Interviewer: One leucine on a loop of the target, a CopC domain-containing protein from Paludibacterium, has several side chains of a nanobody gathered around it. These are the sequences, each numbered straight through rather than by an antibody scheme.

Target: MPRVPLRQLFGAILLLIAHQTVWAHAHPATMVPAANAAVAAPHEVQMRFTEQLEPALSSIEVSDAQGKKVAGSPSAVDSAAPDTMRRPLPTLATGRYTVKWVAVAKDGHRTHGSYTFNVQ

Starting nanobody: QVQLVESGGGLVQAGDSLRLSCAASGRTSSNIVTAWFRQAPGKEREFVAAIKQETGKTYYADSVRGRFTISKDNAKNTVNLRMNSLKSEDTAIYYCAAIFYGPDNKDSVDGERIYWGQGTQVTVSS

Structure prediction before any mutation:
């Protein structure tokens, strides 16, 4: 009964899958403004991720409480710090804003999410 | 419900040109961006080029800039990669990837999906 080689092959496949998923997924590490923060009107949204990002496929969008996209220049990955993405903002009125983000790592794995902040 | 199919791969000599095409079918929403990635044997998959549907803005990896051109063909509903001055290090499986809005055709990042093709082999002999 060749039980040892089959288990070793199965274990190696599982390790490869786990390794790839860990290295491939970008997650937010910092957010400025922070999630749920109440702040004076910021001039940008800044996000640092756990992985370097592909600029072509990664983005930040900001919407007001009515779901209308905030005007301004599109987000960009910082060329000097490729784990960091910035979205310039116009002067924001008082209110709640939703940040929606898409992060694509260098190998093409994609993550996305959202959070809010309040302008006082 | 999106299927991506690459075509145009093959065996060529260094210095040759090739044109890859990516066709999408089964689409129920708008394409946001289409990209090419490649994976050589024993290496991690890497970005090659991308084009944003709405603006037509293009992006290239440094290793291919000036040699490869990504473009849309709206008549054929394809995204093409023209690869000029091919080198042996361009040998890889080339994958099309595309991001679409979700099934309800809403402009929402929560509903966006990335789709991958099965790949097409490009082999550049010296």
């Amino acid at each position: 009964m060749p039980r040892v080689p089959l288990r070793q092959l199965f274990g190696a496949i599982l390790l490869l899958i786990a390794h790839q998923t860990v290295w491939a997924h970008a997650h937010p590490a910092t957010m400025v403004p922070a999630a749920n923060a109440a702040v004076a009107a910021p001039h940008e949204v800044q996000m640092r991720f756990t992985e370097q990002l592909e600029p072509a496929l990664s983005s930040i969008e900001v919407s007001d409480a009515q779901g209308k996209k905030v005007a301004g220049s599109p987000s960009a990955v910082d060329s000097a710090a490729p784990d960091t993405m910035r979205r310039p903002l116009p002067t924001l009125a008082t209110g709640r804003y939703t940040v929606k983000w898409v992060a694509v790592a260098k190998d093409g794995h994609r993550t996305h999410g959202s959070y809010t902040f309040n302008v006082q | 419900q999106v299927q991506l199919v690459e075509s145009g791969g093959g065996l060529v000599q260094a210095g040759d040109s090739l044109r890859l095409s990516c066709a999408a079918s089964g689409r129920t929403s708008s394409n946001i961006v289409t990209a090419w990635f490649r994976q050589a044997p024993g290496k991690e998959r890497e970005f090659v080029a991308a084009i944003k549907q709405e603006t037509g803005k293009t992006y290239y990896a440094d290793s291919v800039r000036g040699r490869f051109t990504i473009s849309k063909d709206n008549a054929k509903n394809t995204v093409n990669l023209r690869m000029n001055s091919l080198k042996s290090e361009d040998t890889a499986i080339y994958y099309c990837a595309a991001i679409f809005y979700g099934p309800d055709n809403k402009d929402s990042v929560d509903g966006e999906r990335i789709y991958w093709g099965q790949g097409t082999q490009v082999t550049v002999s010296s």

How do they meet?

Designer: That leucine is the target's Leu57, and the binder's Val33, Ala35 and Phe37 rest against it. The binder's CDR3 loop reaches target strands bearing Lys100, Val102 and Arg110. Structures and binding outcomes alike are computed, and no experiment supports them. Each mutant is compared with the template, the best design so far.

Interviewer: The first swap is tyrosine 59 to leucine, in the binder's CDR2, where the ring lies against the target's Ala56. What happens?

Designer: Predicted binding is sharply reduced, and the mutant has no reliable docked position. Leucine is hydrophobic, but it may be a poor substitute for a broad, flat ring against this loop.

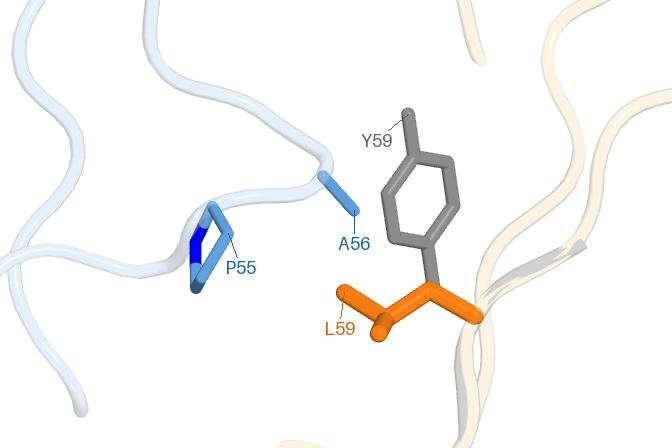
Tyrosine 59 to leucine, overlaid on the template's pose by target Pro55 and Ala56, with the old side chain gray, the new one orange and target residues blue. Dashes in these pictures mark polar contacts in a single prediction; the discussion ignores those that don't recur across predictions.

Interviewer: In CDR3, Glu112 forms a salt bridge with the target's Arg110. What about glutamate 112 to aspartate?

Designer: That is expected to be a weaker binder, and its placement is uncertain. The charge is the same, so the shorter reach or different backbone preferences of aspartate might be responsible.

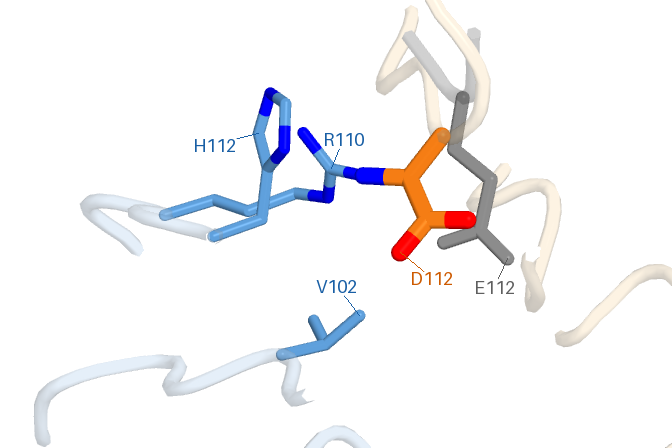
Glutamate 112 to aspartate, with target Val102, Arg110 and His112.

Interviewer: And tyrosine 59 to glycine, at the contact with the target's Ala56?

Designer: It is predicted to be very damaging. No trustworthy pose emerges, but glycine leaves no side chain to cover the target's loop and may also loosen the binder's backbone.

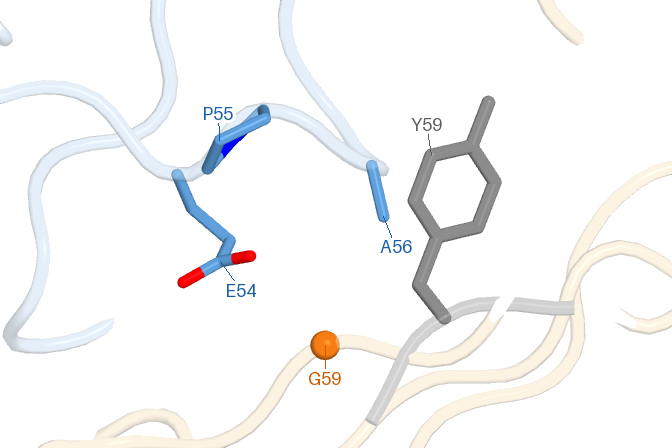
Tyrosine 59 to glycine, with target Glu54, Pro55 and Ala56.

Interviewer: Suppose that same ring on the target's Ala56 is exchanged by swapping tyrosine 59 to valine.

Designer: Predicted binding is reduced, though less severely than with leucine or glycine. The pose is again unresolved. Valine's branched shape suits an antibody strand, which may soften the loss of the ring.

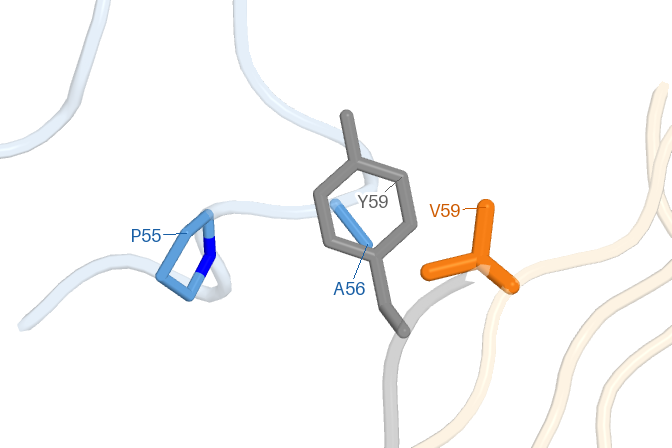
Tyrosine 59 to valine, with target Pro55 and Ala56.

Interviewer: The binder's Ile114, in CDR3, leans on the target's Arg110. How does isoleucine 114 to methionine fare?

Designer: It is expected to be a much stronger binder, and it becomes the template. Methionine leans on the same arginine, so the contacts alone don't explain the gain. Plausibly its flexible, unbranched chain fits better along the hydrocarbon stretch of the arginine side chain.

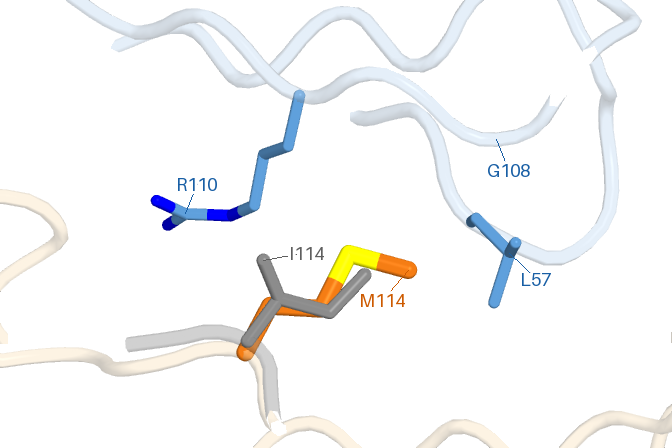
Isoleucine 114 to methionine, with target Leu57, Gly108 and Arg110.

Interviewer: Val109, also in CDR3, sits against the target's Lys100 and Val102. What does valine 109 to tyrosine do?

Designer: The swap is predicted to be damaging. Tyrosine touches both target residues too, so no missing partner accounts for it. I suspect the large ring sits less comfortably on this strand than a compact valine.

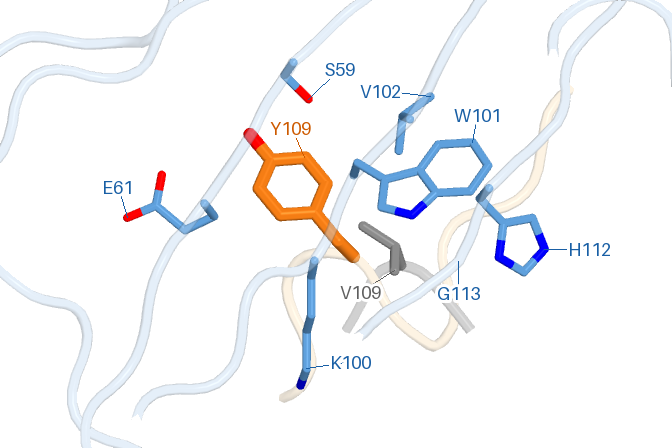
Valine 109 to tyrosine, with target residues including Glu61, Lys100 and Val102.

Interviewer: In this template the binder's Tyr59 covers the target's Pro55 as well as Ala56. What about tyrosine 59 to arginine?

Designer: Predicted binding is greatly reduced. Arginine reaches both residues, but CDR3 changes its grip. The binder's Asp107 loses a salt bridge to the target's Lys69, and the binder's Val109 leaves the target's Val102. The binder's Glu112 trades its salt bridge with the target's Arg110 for a backbone hydrogen bond. A flexible, charged chain on this nonpolar patch may shift how the whole nanobody sits.

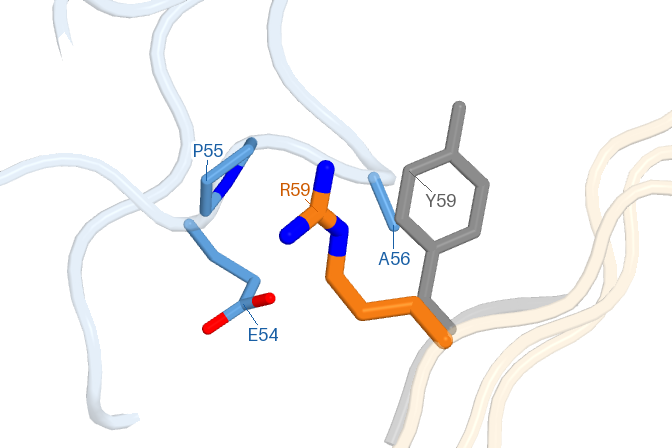
Tyrosine 59 to arginine, with target Glu54, Pro55 and Ala56.

Interviewer: Take valine 109 to serine, where the valine meets the target's Lys100 and Val102.

Designer: A weaker binder is expected. Serine only grazes those two and their neighbours, probably because it offers so little nonpolar surface. The binder's Glu44 also ends up near the target's Asp107, bringing two negative charges together.

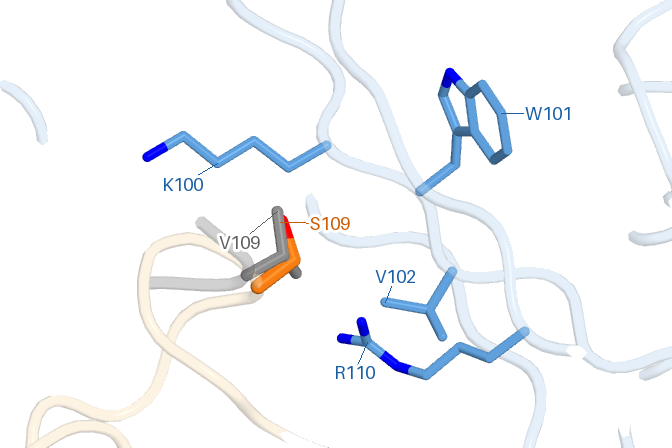
Valine 109 to serine, with the old binder overlaid on the new pose beside target Lys100, Trp101, Val102 and Arg110.

Interviewer: How about tyrosine 59 to threonine, replacing the ring over the target's Pro55 and Ala56?

Designer: This is predicted to be damaging. Threonine keeps the alanine contact but loses the proline. Aromatic rings stack well on proline, which may be why tyrosine outperforms these substitutes, whether they are small, hydrophobic or long.

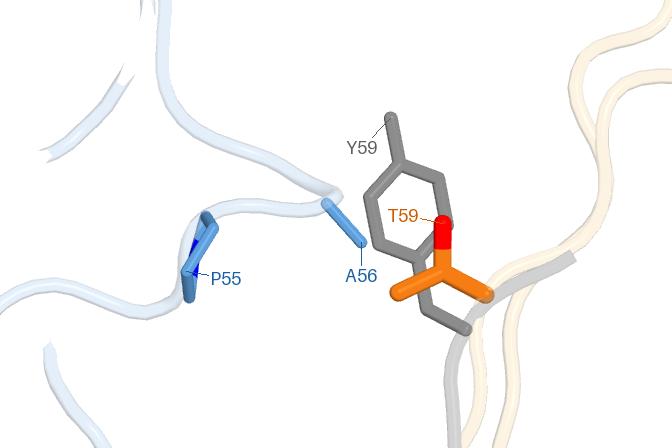
Tyrosine 59 to threonine, with target Pro55 and Ala56.

Interviewer: The binder's Tyr101, in CDR3, has no consistent contact with the target. What comes of tyrosine 101 to arginine?

Designer: Predicted binding is improved, so this mutant is the new template, with Met114 retained. Arginine has no consistent target contact either, but three hydrogen bonds appear further along the loop. The backbone of the binder's Asp107 bonds to the target's Lys69, while the binder's Ser108 and the backbone of its Val109 both bond to the target's Glu61. The effect looks indirect, perhaps through the shape CDR3 adopts.

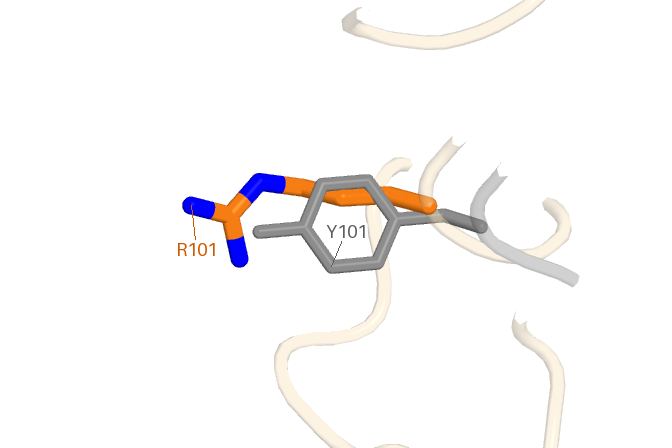
Tyrosine 101 to arginine, with no target residue near enough to be drawn.

Interviewer: The binder's Glu112 now only brushes the target's Val102 and Arg110. What about glutamate 112 to threonine?

Designer: Predicted binding is essentially unchanged, and the template keeps glutamate. Threonine hydrogen bonds to the target's Arg110, while the binder's Val109 loses its backbone bond to the target's Glu61, so the two may cancel. A negative charge seems dispensable here in this template.

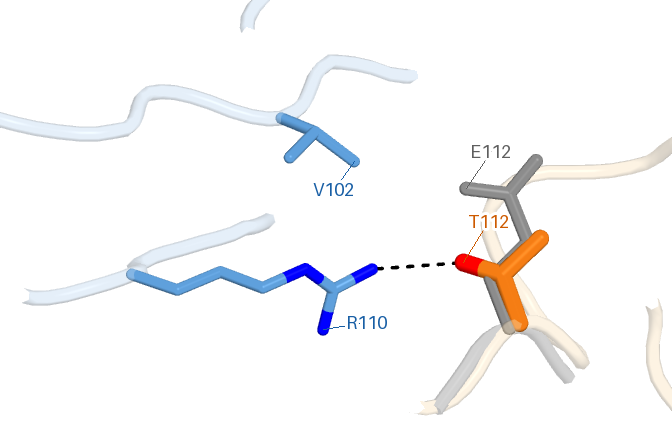
Glutamate 112 to threonine, with target Val102 and Arg110.

Interviewer: The binder's Ser108 hydrogen bonds to the target's Glu61. How does serine 108 to threonine compare?

Designer: It is predicted to be tolerated, with no clear gain, so serine stays. Threonine makes the same bond, which suggests that the shared hydroxyl does the work and the extra methyl has room.

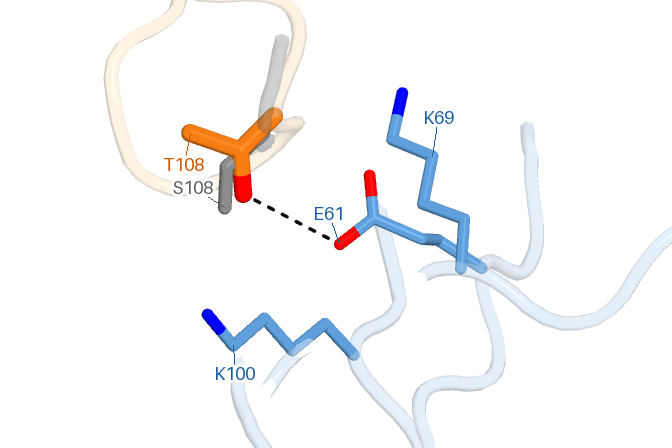
Serine 108 to threonine, with target Glu61, Lys69 and Lys100.

Interviewer: The binder's Val109 now nestles against the target's Glu61, Lys100 and Val102, with its backbone bonded to the glutamate. What of valine 109 to tryptophan?

Designer: That mutant is expected to be a weaker binder. Tryptophan keeps the target's Lys100 but otherwise lies on its His112, Gly113 and Ser114. The loop's hydrogen bonds to the target's Glu61 and Lys69 disappear, as does the contact of the binder's Asp110 with the target's Lys100. The bulky ring probably displaces the loop.

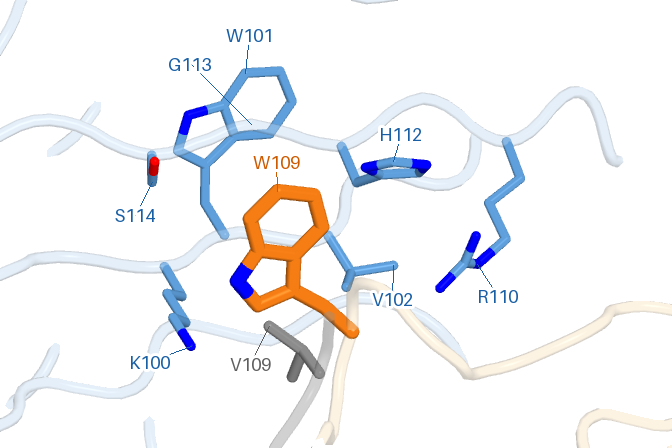
Valine 109 to tryptophan, with target residues including Lys100, His112, Gly113 and Ser114.

Interviewer: In CDR1, Ala35 touches the target's Leu57. What happens with alanine 35 to leucine?

Designer: Predicted binding is heavily reduced, and no dependable pose is found. The likely problem is space: the target's leucine already sits against a mere methyl group, and a longer side chain could crowd it out.

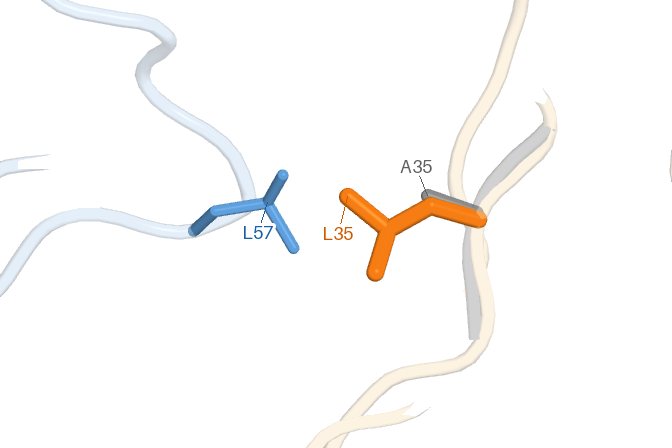
Alanine 35 to leucine, overlaid on the template's pose by target Leu57.

Interviewer: And valine 109 to serine in the present template, where the valine meets the target's Glu61, Lys100 and Val102?

Designer: Here too it is predicted to be damaging. Serine makes only glancing contact with the target's His112. The binder's Ser108 loses the target's Glu61, and the binder's Asp110 comes off the target's Lys100. Valine apparently helps hold its neighbours in position.

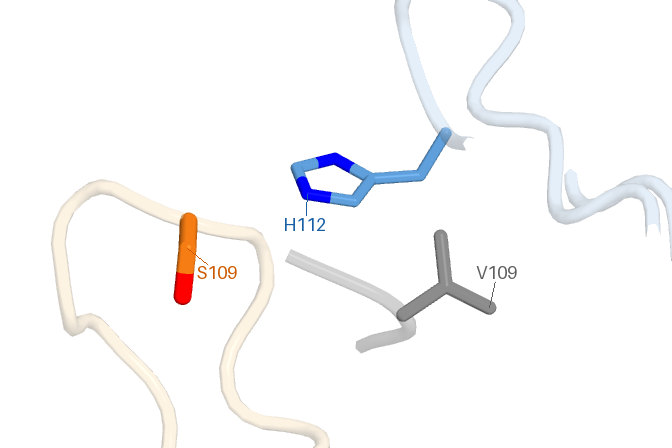
Valine 109 to serine, with the old binder overlaid on the new pose beside target His112.

Interviewer: What about valine 109 to alanine, at that same contact with the target's Glu61, Lys100 and Val102?

Designer: Predicted binding is reduced. Alanine rests on the target's His112 instead. The binder's Phe47 gains a contact with the target's Ala56, but the binder's Ile99 leaves the target's Leu57, and the loop's hydrogen bonds to the target's Glu61 and Lys69 go. With larger and smaller replacements all doing worse, valine's size and shape seem to matter as well as its nonpolar character.

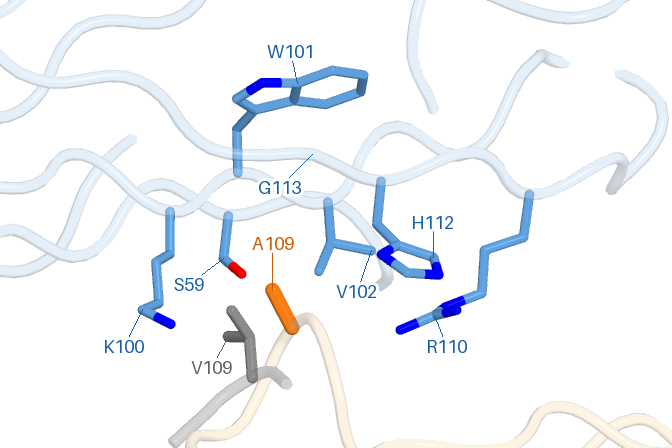
Valine 109 to alanine, with target residues including Lys100, Val102 and His112.

Interviewer: Which design is best overall?

Designer: The one combining isoleucine 114 to methionine with tyrosine 101 to arginine. It is expected to be a much stronger binder than the starting nanobody, and its interface is modelled with confidence.

Final nanobody: QVQLVESGGGLVQAGDSLRLSCAASGRTSSNIVTAWFRQAPGKEREFVAAIKQETGKTYYADSVRGRFTISKDNAKNTVNLRMNSLKSEDTAIYYCAAIFRGPDNKDSVDGERMYWGQGTQVTVSS

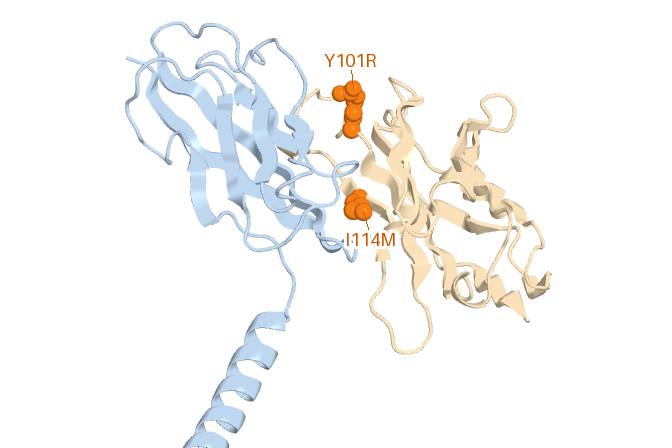
The whole final complex, with the target pale blue, the binder pale orange and the changed side chains, Arg101 and Met114, as orange spheres.

Interviewer: So what does this target want from a binder?

Designer: The predictions favor a close nonpolar fit around the target's Leu57, supplied by the binder's Val33, Phe37, Ile99 and a small Ala35. They favor the binder's Tyr59 ring over the target's Pro55 and Ala56, a compact Val109 on the target's Lys100 and Val102, and a flexible Met114 along the target's Arg110.

Polar contacts complete the modelled interface. The binder's Asp107 and Asp110 form salt bridges with the target's Lys69 and Lys100 respectively, and a serine or threonine at binder position 108 bonds to the target's Glu61. Arginine at binder position 101 seems to support this loop indirectly. In the framework, Arg45 bonds to the backbone of the target's Asp107 and Trp116 rests on the target's Gly108, though no swap tests either.

On the binder, the predictions argue against bulk at 35, giving up the ring at 59, and going larger or smaller at 109. Aspartate at 112 also does poorly in the starting design, despite keeping the charge.